# Swapping residues in a nanobody against a DUF234 protein

The target is a DUF234 domain-containing protein from Enterococcus cecorum, possibly a single domain of it.

Target sequence: MGSIFEKICTEYLWERLLQNDLSFSFLDLASWWGKNPQTKKQEGIDIMGTFGHTSVFGECKWKNELVDTPVLDQLIHRSQMFPYVDNHYFLFSKTGFTLACQERAEQLDNVELVTLLIFLRICLKFNFAKSCLLC

Starting nanobody, numbered sequentially along the chain: QVQLVESGGGLVQPGGSLRLSCAASGITFIPRSAGWYRQAPGKQRELVARSYSSYKQKYADSVKGRFTISRDNDKSTVYLQMNSLKPEDTAVYYCNIRQRDPDTGEEYDSWGQGTQVTVSS

Co-folded model of the target and the binder:
């Protein structure tokens, strides 16, 4: 289910871009794996896309637990390994986000929190049955 | 050069409605965020509503449930639908658009000249 959810999250971002609904662009979306030189650990980023000096970073959580602030802070920290100057962050959750995570994200202009329910609304709003796996 | 042209202000009775528009020209990218602020005489400018995307908006507590911000990115226009207006909503309303240069990361705020909203019996 995790890799299927990552594909769904990727399609969400592509649809947002195609509908002119984002303040930034990317040429592709892919996962990233590598060693973080600060932590000396192998780390991953579920979704990463770039265009020039702009980057998008996504974290996809298919869990019954609410996503909390440390997940957001970790994604932001991992993004600092890269030289981009215009970074955008998306957290995707099956079940949602804690109040603390929502408040943290609201303080940041470049963070969006997306639940599975929001994805269903974008499918219905744009009526794109072929591109929406849930429709 | 970015220019913001506000419209839709005016005089309205309590309980009435107005729709403010802010047309932006000279922008290169979809704004990172856009919003409405207001300033009443003798008071500091305060946030009314700000939109970061179709799914992320912020409202002042005093206007929640009565005001709705929206954006039309294809027309470079930001709207504020104001319903159930009260005398305390009387103020000059200012549009603000924030852009980010994707090459340098620098942020730019642009402000309109303001439009007067007066709610009076």

Nothing here is measured: every structure and every effect on binding is a computed prediction.

## 1. R98L

The binder's Arg98, in CDR3, only grazes Asp109 in a target loop. Is the R98L variant predicted to bind more strongly than the template, meaning the best design so far?

No, it is a weaker predicted binder, with no reliable pose, and is dropped. Leucine removes a positive charge near the aspartate, an attraction that may matter despite the light contact.

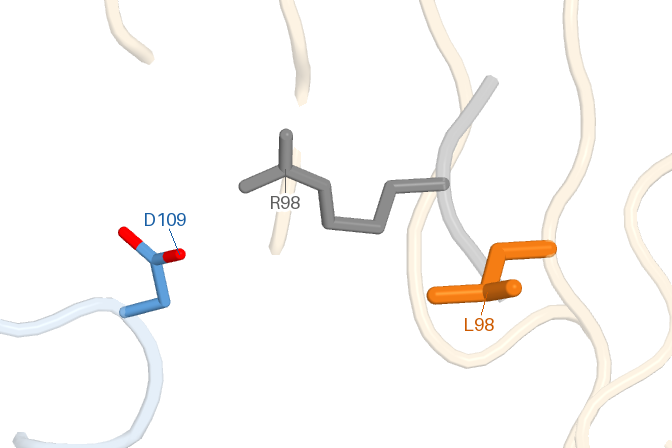
R98L beside the target's Asp109, with the old side chain in gray, the new one in orange and target residues in blue. Dashes in these pictures mark polar contacts in a single prediction; some don't hold up in repeat predictions, and the text doesn't count them.

## 2. D103T

Asp103, also in CDR3, brushes the target's His53 and Val85. Does D103T give the target a stronger predicted partner than the template?

No, an equivalent one, so the template stays. The neutral threonine rests against His53, suggesting that this position does not depend on a negative charge.

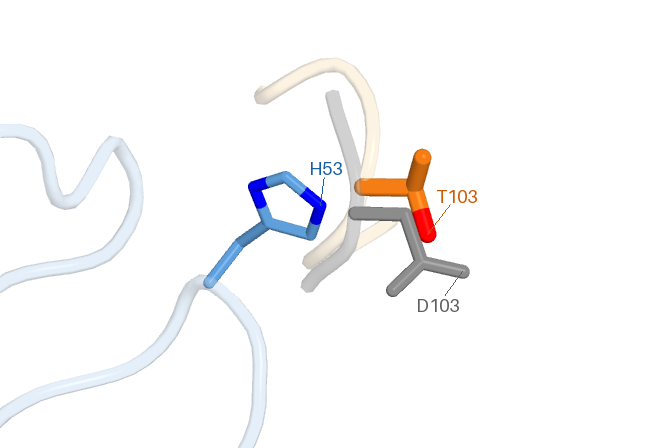
D103T with the target's His53.

## 3. R100E

Arg100 in CDR3 lies against the target's Asp86, forms a salt bridge with it and hydrogen-bonds to the backbone of Val85. Is the R100E variant modelled as stronger or weaker than the template?

Far weaker, with no dependable placement, and it is discarded. Glutamate cannot donate that hydrogen bond and probably repels Asp86.

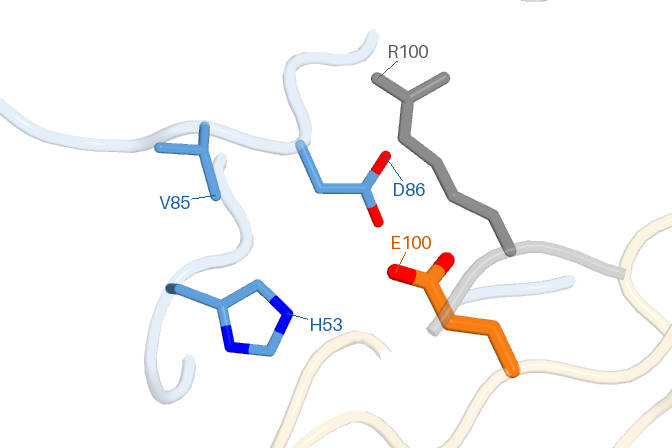
R100E with the target's His53, Val85 and Asp86.

## 4. R98T

This swap puts a small polar residue in place of Arg98, which skims the target's Asp109. True or false: relative to the template, R98T is predicted to favor binding.

False; it is expected to disfavor binding, and Arg98 stays. The pose is again uncertain. Since polar and hydrophobic replacements both lose ground, arginine's charge or reach is probably what counts.

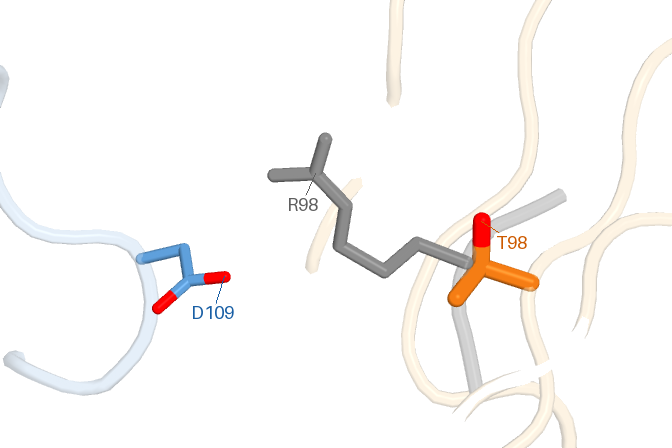
R98T with the target's Asp109.

## 5. S54N and Q99R

Ser54 in CDR2 hydrogen-bonds to the target's Asp21, while Gln99 in CDR3 has no lasting target contact. Is the S54N, Q99R variant a stronger predicted binder?

Yes, stronger, and it becomes the template. Asn54 keeps the bond to Asp21, Arg99 finds no steady partner, and the binder's Tyr55 loses its contact with the target's Ile118. These contacts do not explain the gain, and neither swap can be credited alone.

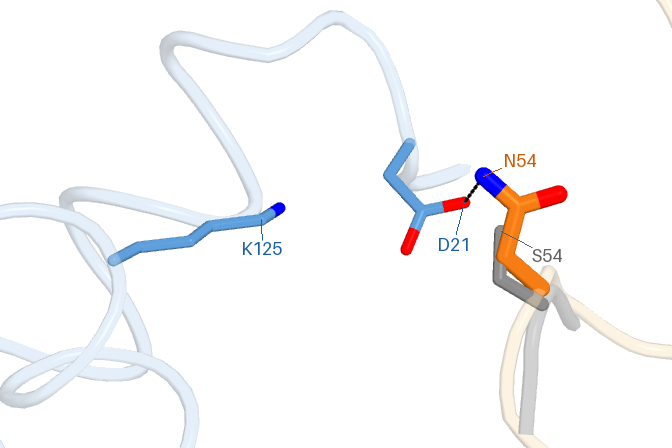
S54N with the target's Asp21 and Lys125.

## 6. Y52L and N54S

In CDR2, Tyr52 leans on the target's Asp109 and Asn54 hydrogen-bonds to its Asp21. Do Y52L and N54S together give the target a stronger predicted partner?

No, one about equal to the template, which is kept. Leu52 and Ser54 preserve those contacts, and the binder's Arg50 and Lys58 gain salt bridges with Asp109. The smaller leucine may give them room, offsetting whatever is lost.

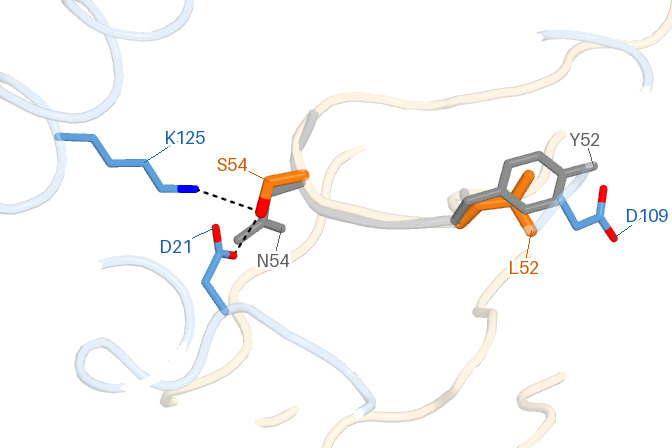
N54S and Y52L with the target's Asp21, Asp109 and Lys125.

## 7. S53N and K58H

Ser53 hydrogen-bonds to Glu112 on a target strand, and Lys58, also in CDR2, lightly touches Glu106 on a target helix. Is the S53N, K58H variant computed to be stronger or weaker than the template?

Much weaker; it has no trustworthy pose and is set aside. Asparagine may be too bulky for serine's place, and histidine gives up most of the positive charge near Glu106. Either could be responsible.

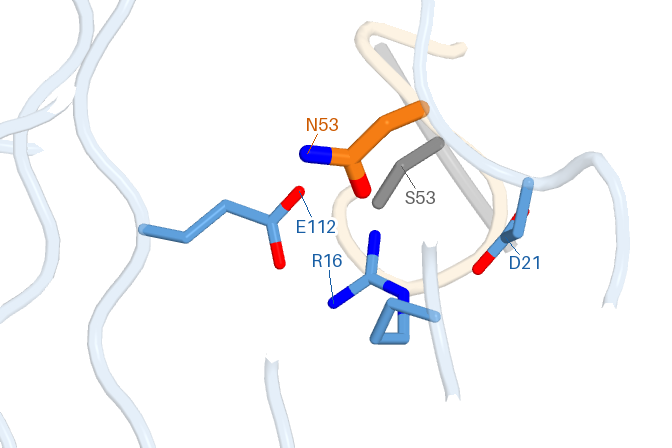
S53N with the target's Arg16, Asp21 and Glu112, the variant laid onto the earlier design's pose.

## 8. R32Q

In the template, Arg32 of CDR1 forms salt bridges with the target's Asp86 and Asp109. True or false: R32Q is predicted to favor binding.

True, and this variant is the new template. Gln32 merely brushes the target's Ser23 and Asp109, but the binder's Ile30 now meets Asp21 and its Tyr55 regains Ile118. Perhaps the shorter, neutral side chain lets the binder settle better, outweighing the lost salt bridges.

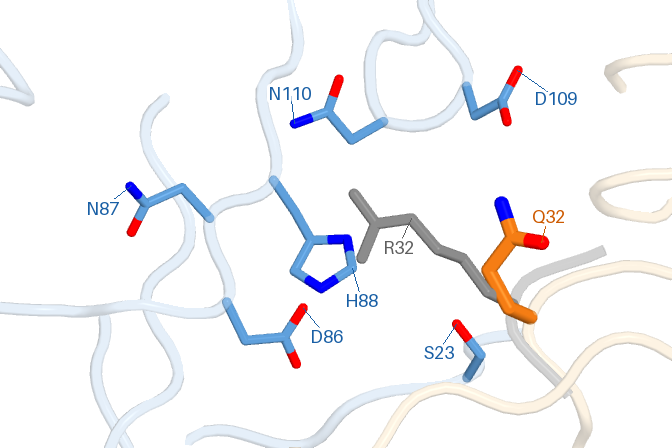
R32Q with target residues including Ser23, Asp86 and Asp109.

## 9. Q32R and R98Y

The binder's Gln32 and Arg98 both sit at the fringe of the target's Asp109, and Gln32 also grazes Ser23. Is the Q32R, R98Y variant a stronger predicted binder?

No, it is far weaker, cannot be placed with confidence and is dropped. It undoes a helpful swap and removes Arg98, whose earlier replacements both hurt, so each change probably contributes.

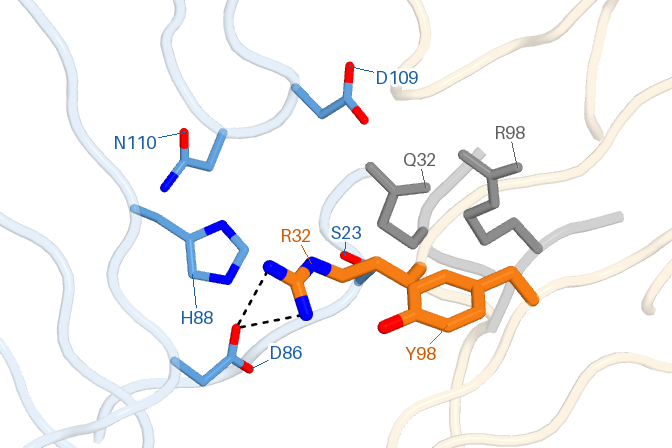
Q32R and R98Y with target residues including Ser23, Asp86 and Asp109.

## 10. Y52L and Y55F

Tyr52 now hydrogen-bonds to the target's Asp109 as well as resting on it. Tyr55, also in CDR2, lies against Arg16, Ile118, Arg121 and Ile122 on the target's helices. Do Y52L and Y55F make a stronger predicted partner?

No, a much weaker one with no settled pose, so the template stands. Both swaps remove a hydroxyl. Y52L was tolerated earlier alongside N54S, which casts suspicion on Y55F, but Tyr52's hydrogen bond may matter in this newer template.

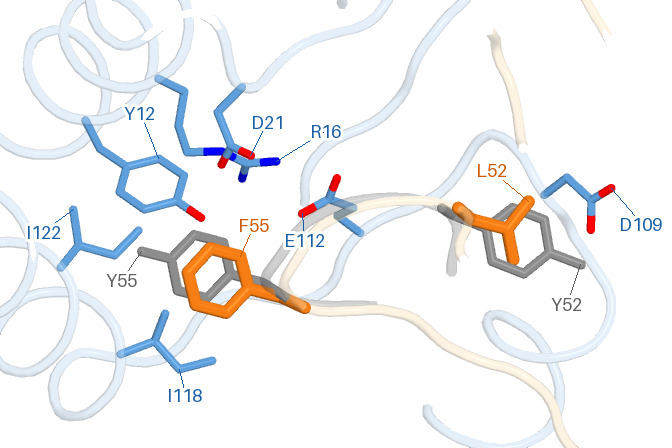
Y55F and Y52L with target residues including Arg16, Asp109, Ile118 and Ile122.

## 11. N54S and E107D

Asn54 nestles against the target's Asp21, hydrogen-bonding through both side chain and backbone. Glu107 in CDR3 sits near the target's like-charged Asp109. Is the N54S, E107D variant modelled as stronger or weaker than the template?

Weaker, and neither swap is kept. Ser54 still bonds to Asp21 but holds it less fully, and Asp107 leaves the like charges close. The binder's Ser53 also loses its bond to the target's Arg16, and Lys56 its packing against Glu112. CDR2 seems to loosen, though the swaps' effects cannot be separated.

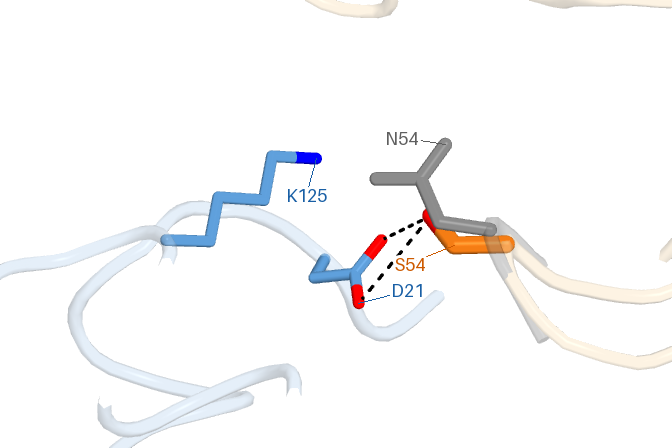
N54S with the target's Asp21 and Lys125.

## 12. S53T

The binder's Ser53 hydrogen-bonds to the target's Arg16 and Glu112. True or false: relative to the template, S53T is expected to favor binding.

False; it is predicted to disfavor binding heavily, leaves no reliable pose and is discarded. Threonine keeps the hydroxyl but adds a methyl group, so the spot is probably tight. That would also fit the result with asparagine.

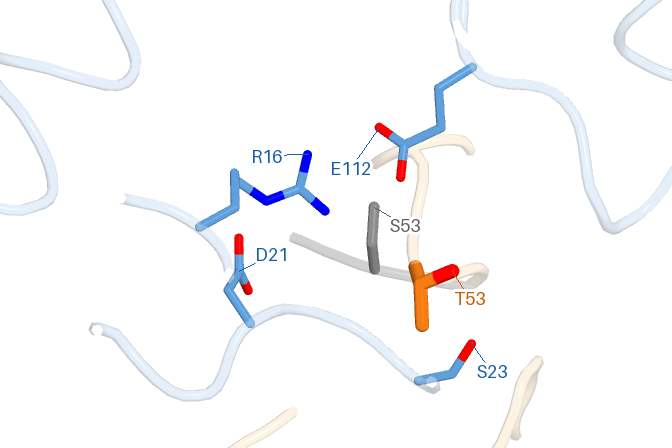
S53T with the target's Arg16, Asp21, Ser23 and Glu112.

## 13. I30P and Y52W

Ile30 in CDR1 lies along the target loop from Asn20 to Ser23, while Tyr52 presses on and hydrogen-bonds to the target's Asp109. Is the I30P, Y52W variant a stronger predicted binder?

Yes, stronger, and it takes over as the template. Pro30 rests on Asn20 and Leu22, and Trp52 keeps both interactions with Asp109. The binder's Gln32 now packs against Asp109 and Arg100 regains its bond to the Val85 backbone, while framework Asp74 loses its bond to Asn20. Proline may stiffen CDR1 and tryptophan may offer a broader surface, but neither is tested alone.

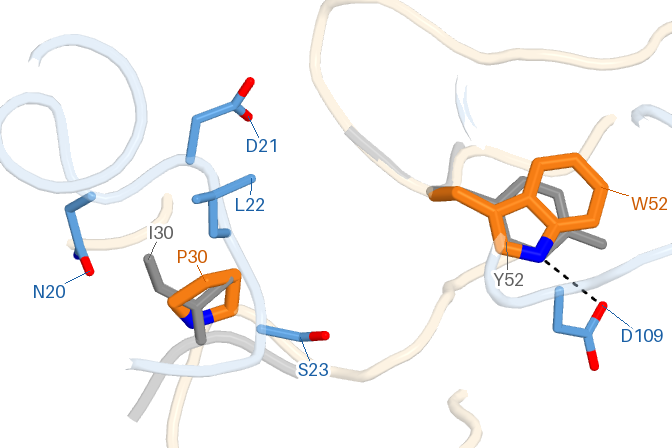
I30P and Y52W with the target's Asn20, Asp21, Leu22, Ser23 and Asp109.

## 14. P31S

Pro31 in CDR1 makes only glancing contact with the target's Ser23. Does P31S give the target a stronger predicted partner?

No, a far weaker one with an uncertain pose, so Pro31 stays. Such a faint contact cannot explain the loss; proline may instead hold the loop in shape.

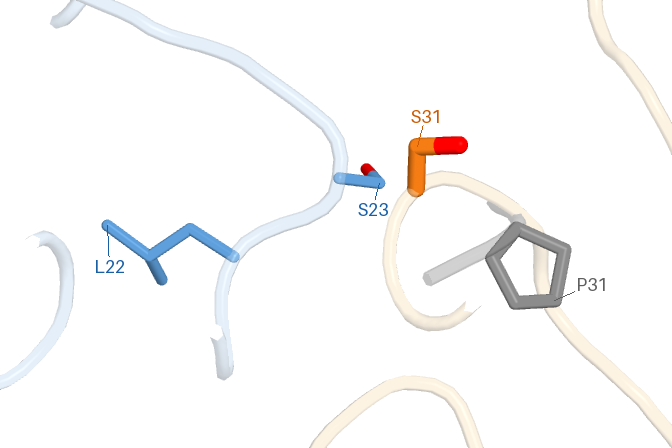
P31S with the target's Leu22 and Ser23, the variant laid onto the earlier design's pose.

## 15. Y55Q

The binder's Tyr55 sits against the target's Arg16, Ile118, Arg121 and Ile122. Is the Y55Q variant computed to be stronger or weaker than the template?

Much weaker, without a credible pose, and it is dropped. Glutamine is polar but lacks the broad ring that probably suits the isoleucines and the long arginine side chains.

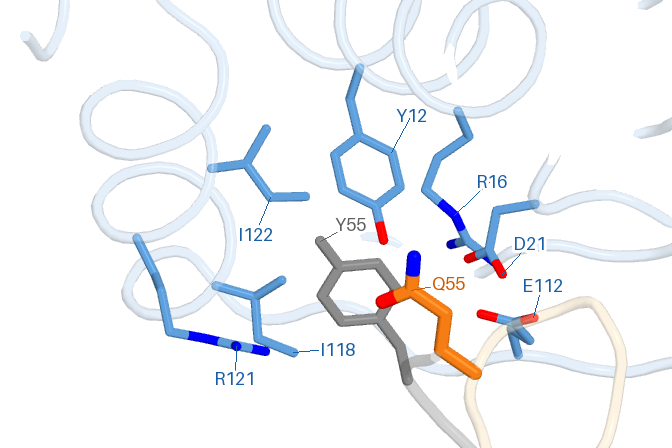
Y55Q with target residues including Arg16, Ile118, Arg121 and Ile122, the variant laid onto the earlier design's pose.

## 16. Q32R and Y55Q

Gln32 rests on the target's Asp109, and Tyr55 on its helical patch around Ile118. True or false: Q32R with Y55Q is predicted to favor binding.

False; the pair is expected to disfavor it sharply, and the template stays. No dependable pose emerges. Y55Q alone already causes a large loss, so this shows only that Arg32 does not rescue it.

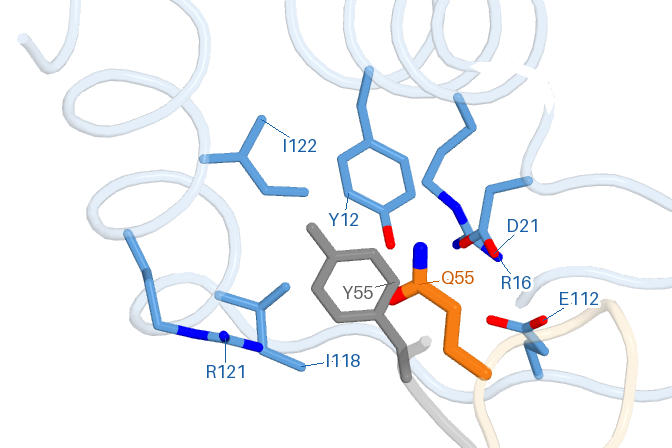
Y55Q with target residues including Arg16, Ile118, Arg121 and Ile122, the variant laid onto the earlier design's pose.

## Which design comes out best?

Variant 13 does, carrying I30P, R32Q, Y52W, S54N and Q99R. It is predicted to bind far better than the starting nanobody, with moderate confidence in the modelled interface.

Final sequence: QVQLVESGGGLVQPGGSLRLSCAASGITFPPQSAGWYRQAPGKQRELVARSWSNYKQKYADSVKGRFTISRDNDKSTVYLQMNSLKPEDTAVYYCNIRRRDPDTGEEYDSWGQGTQVTVSS

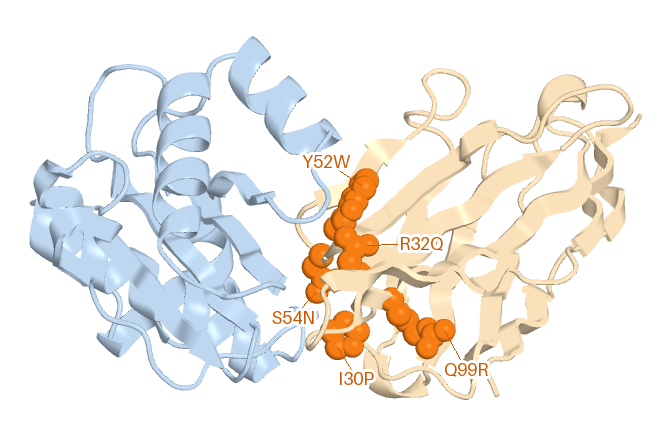
The whole final complex, with the target in pale blue, the binder in pale orange and side chains that differ from the start as orange spheres.

## What does this target want from a binder?

The predictions favor an interface centered on CDR2: tyrosine at 55 against the helical patch around the target's Ile118, and a small serine at 53 bonding to its Arg16 and Glu112. The best design also has the hydrogen-bonding Trp52 at the target's Asp109 and Asn54 at its Asp21, though neither is isolated as a gain. The binder's Lys56, never swapped, bonds to the target backbone at Ala105, Leu108 and Val111.

In CDR3, the predictions favor arginines at 98 and 100, which form salt bridges with the target's Asp109 and Asp86 in the final model. In CDR1 they favor neutral glutamine over arginine at 32, and proline at 31 and possibly 30.

They argue against enlarging the binder's Ser53, removing the ring of Tyr55, replacing Pro31, neutralizing Arg98 or putting an acid at 100. A light contact does not mean a residue is free to change, and a salt bridge is not always worth keeping.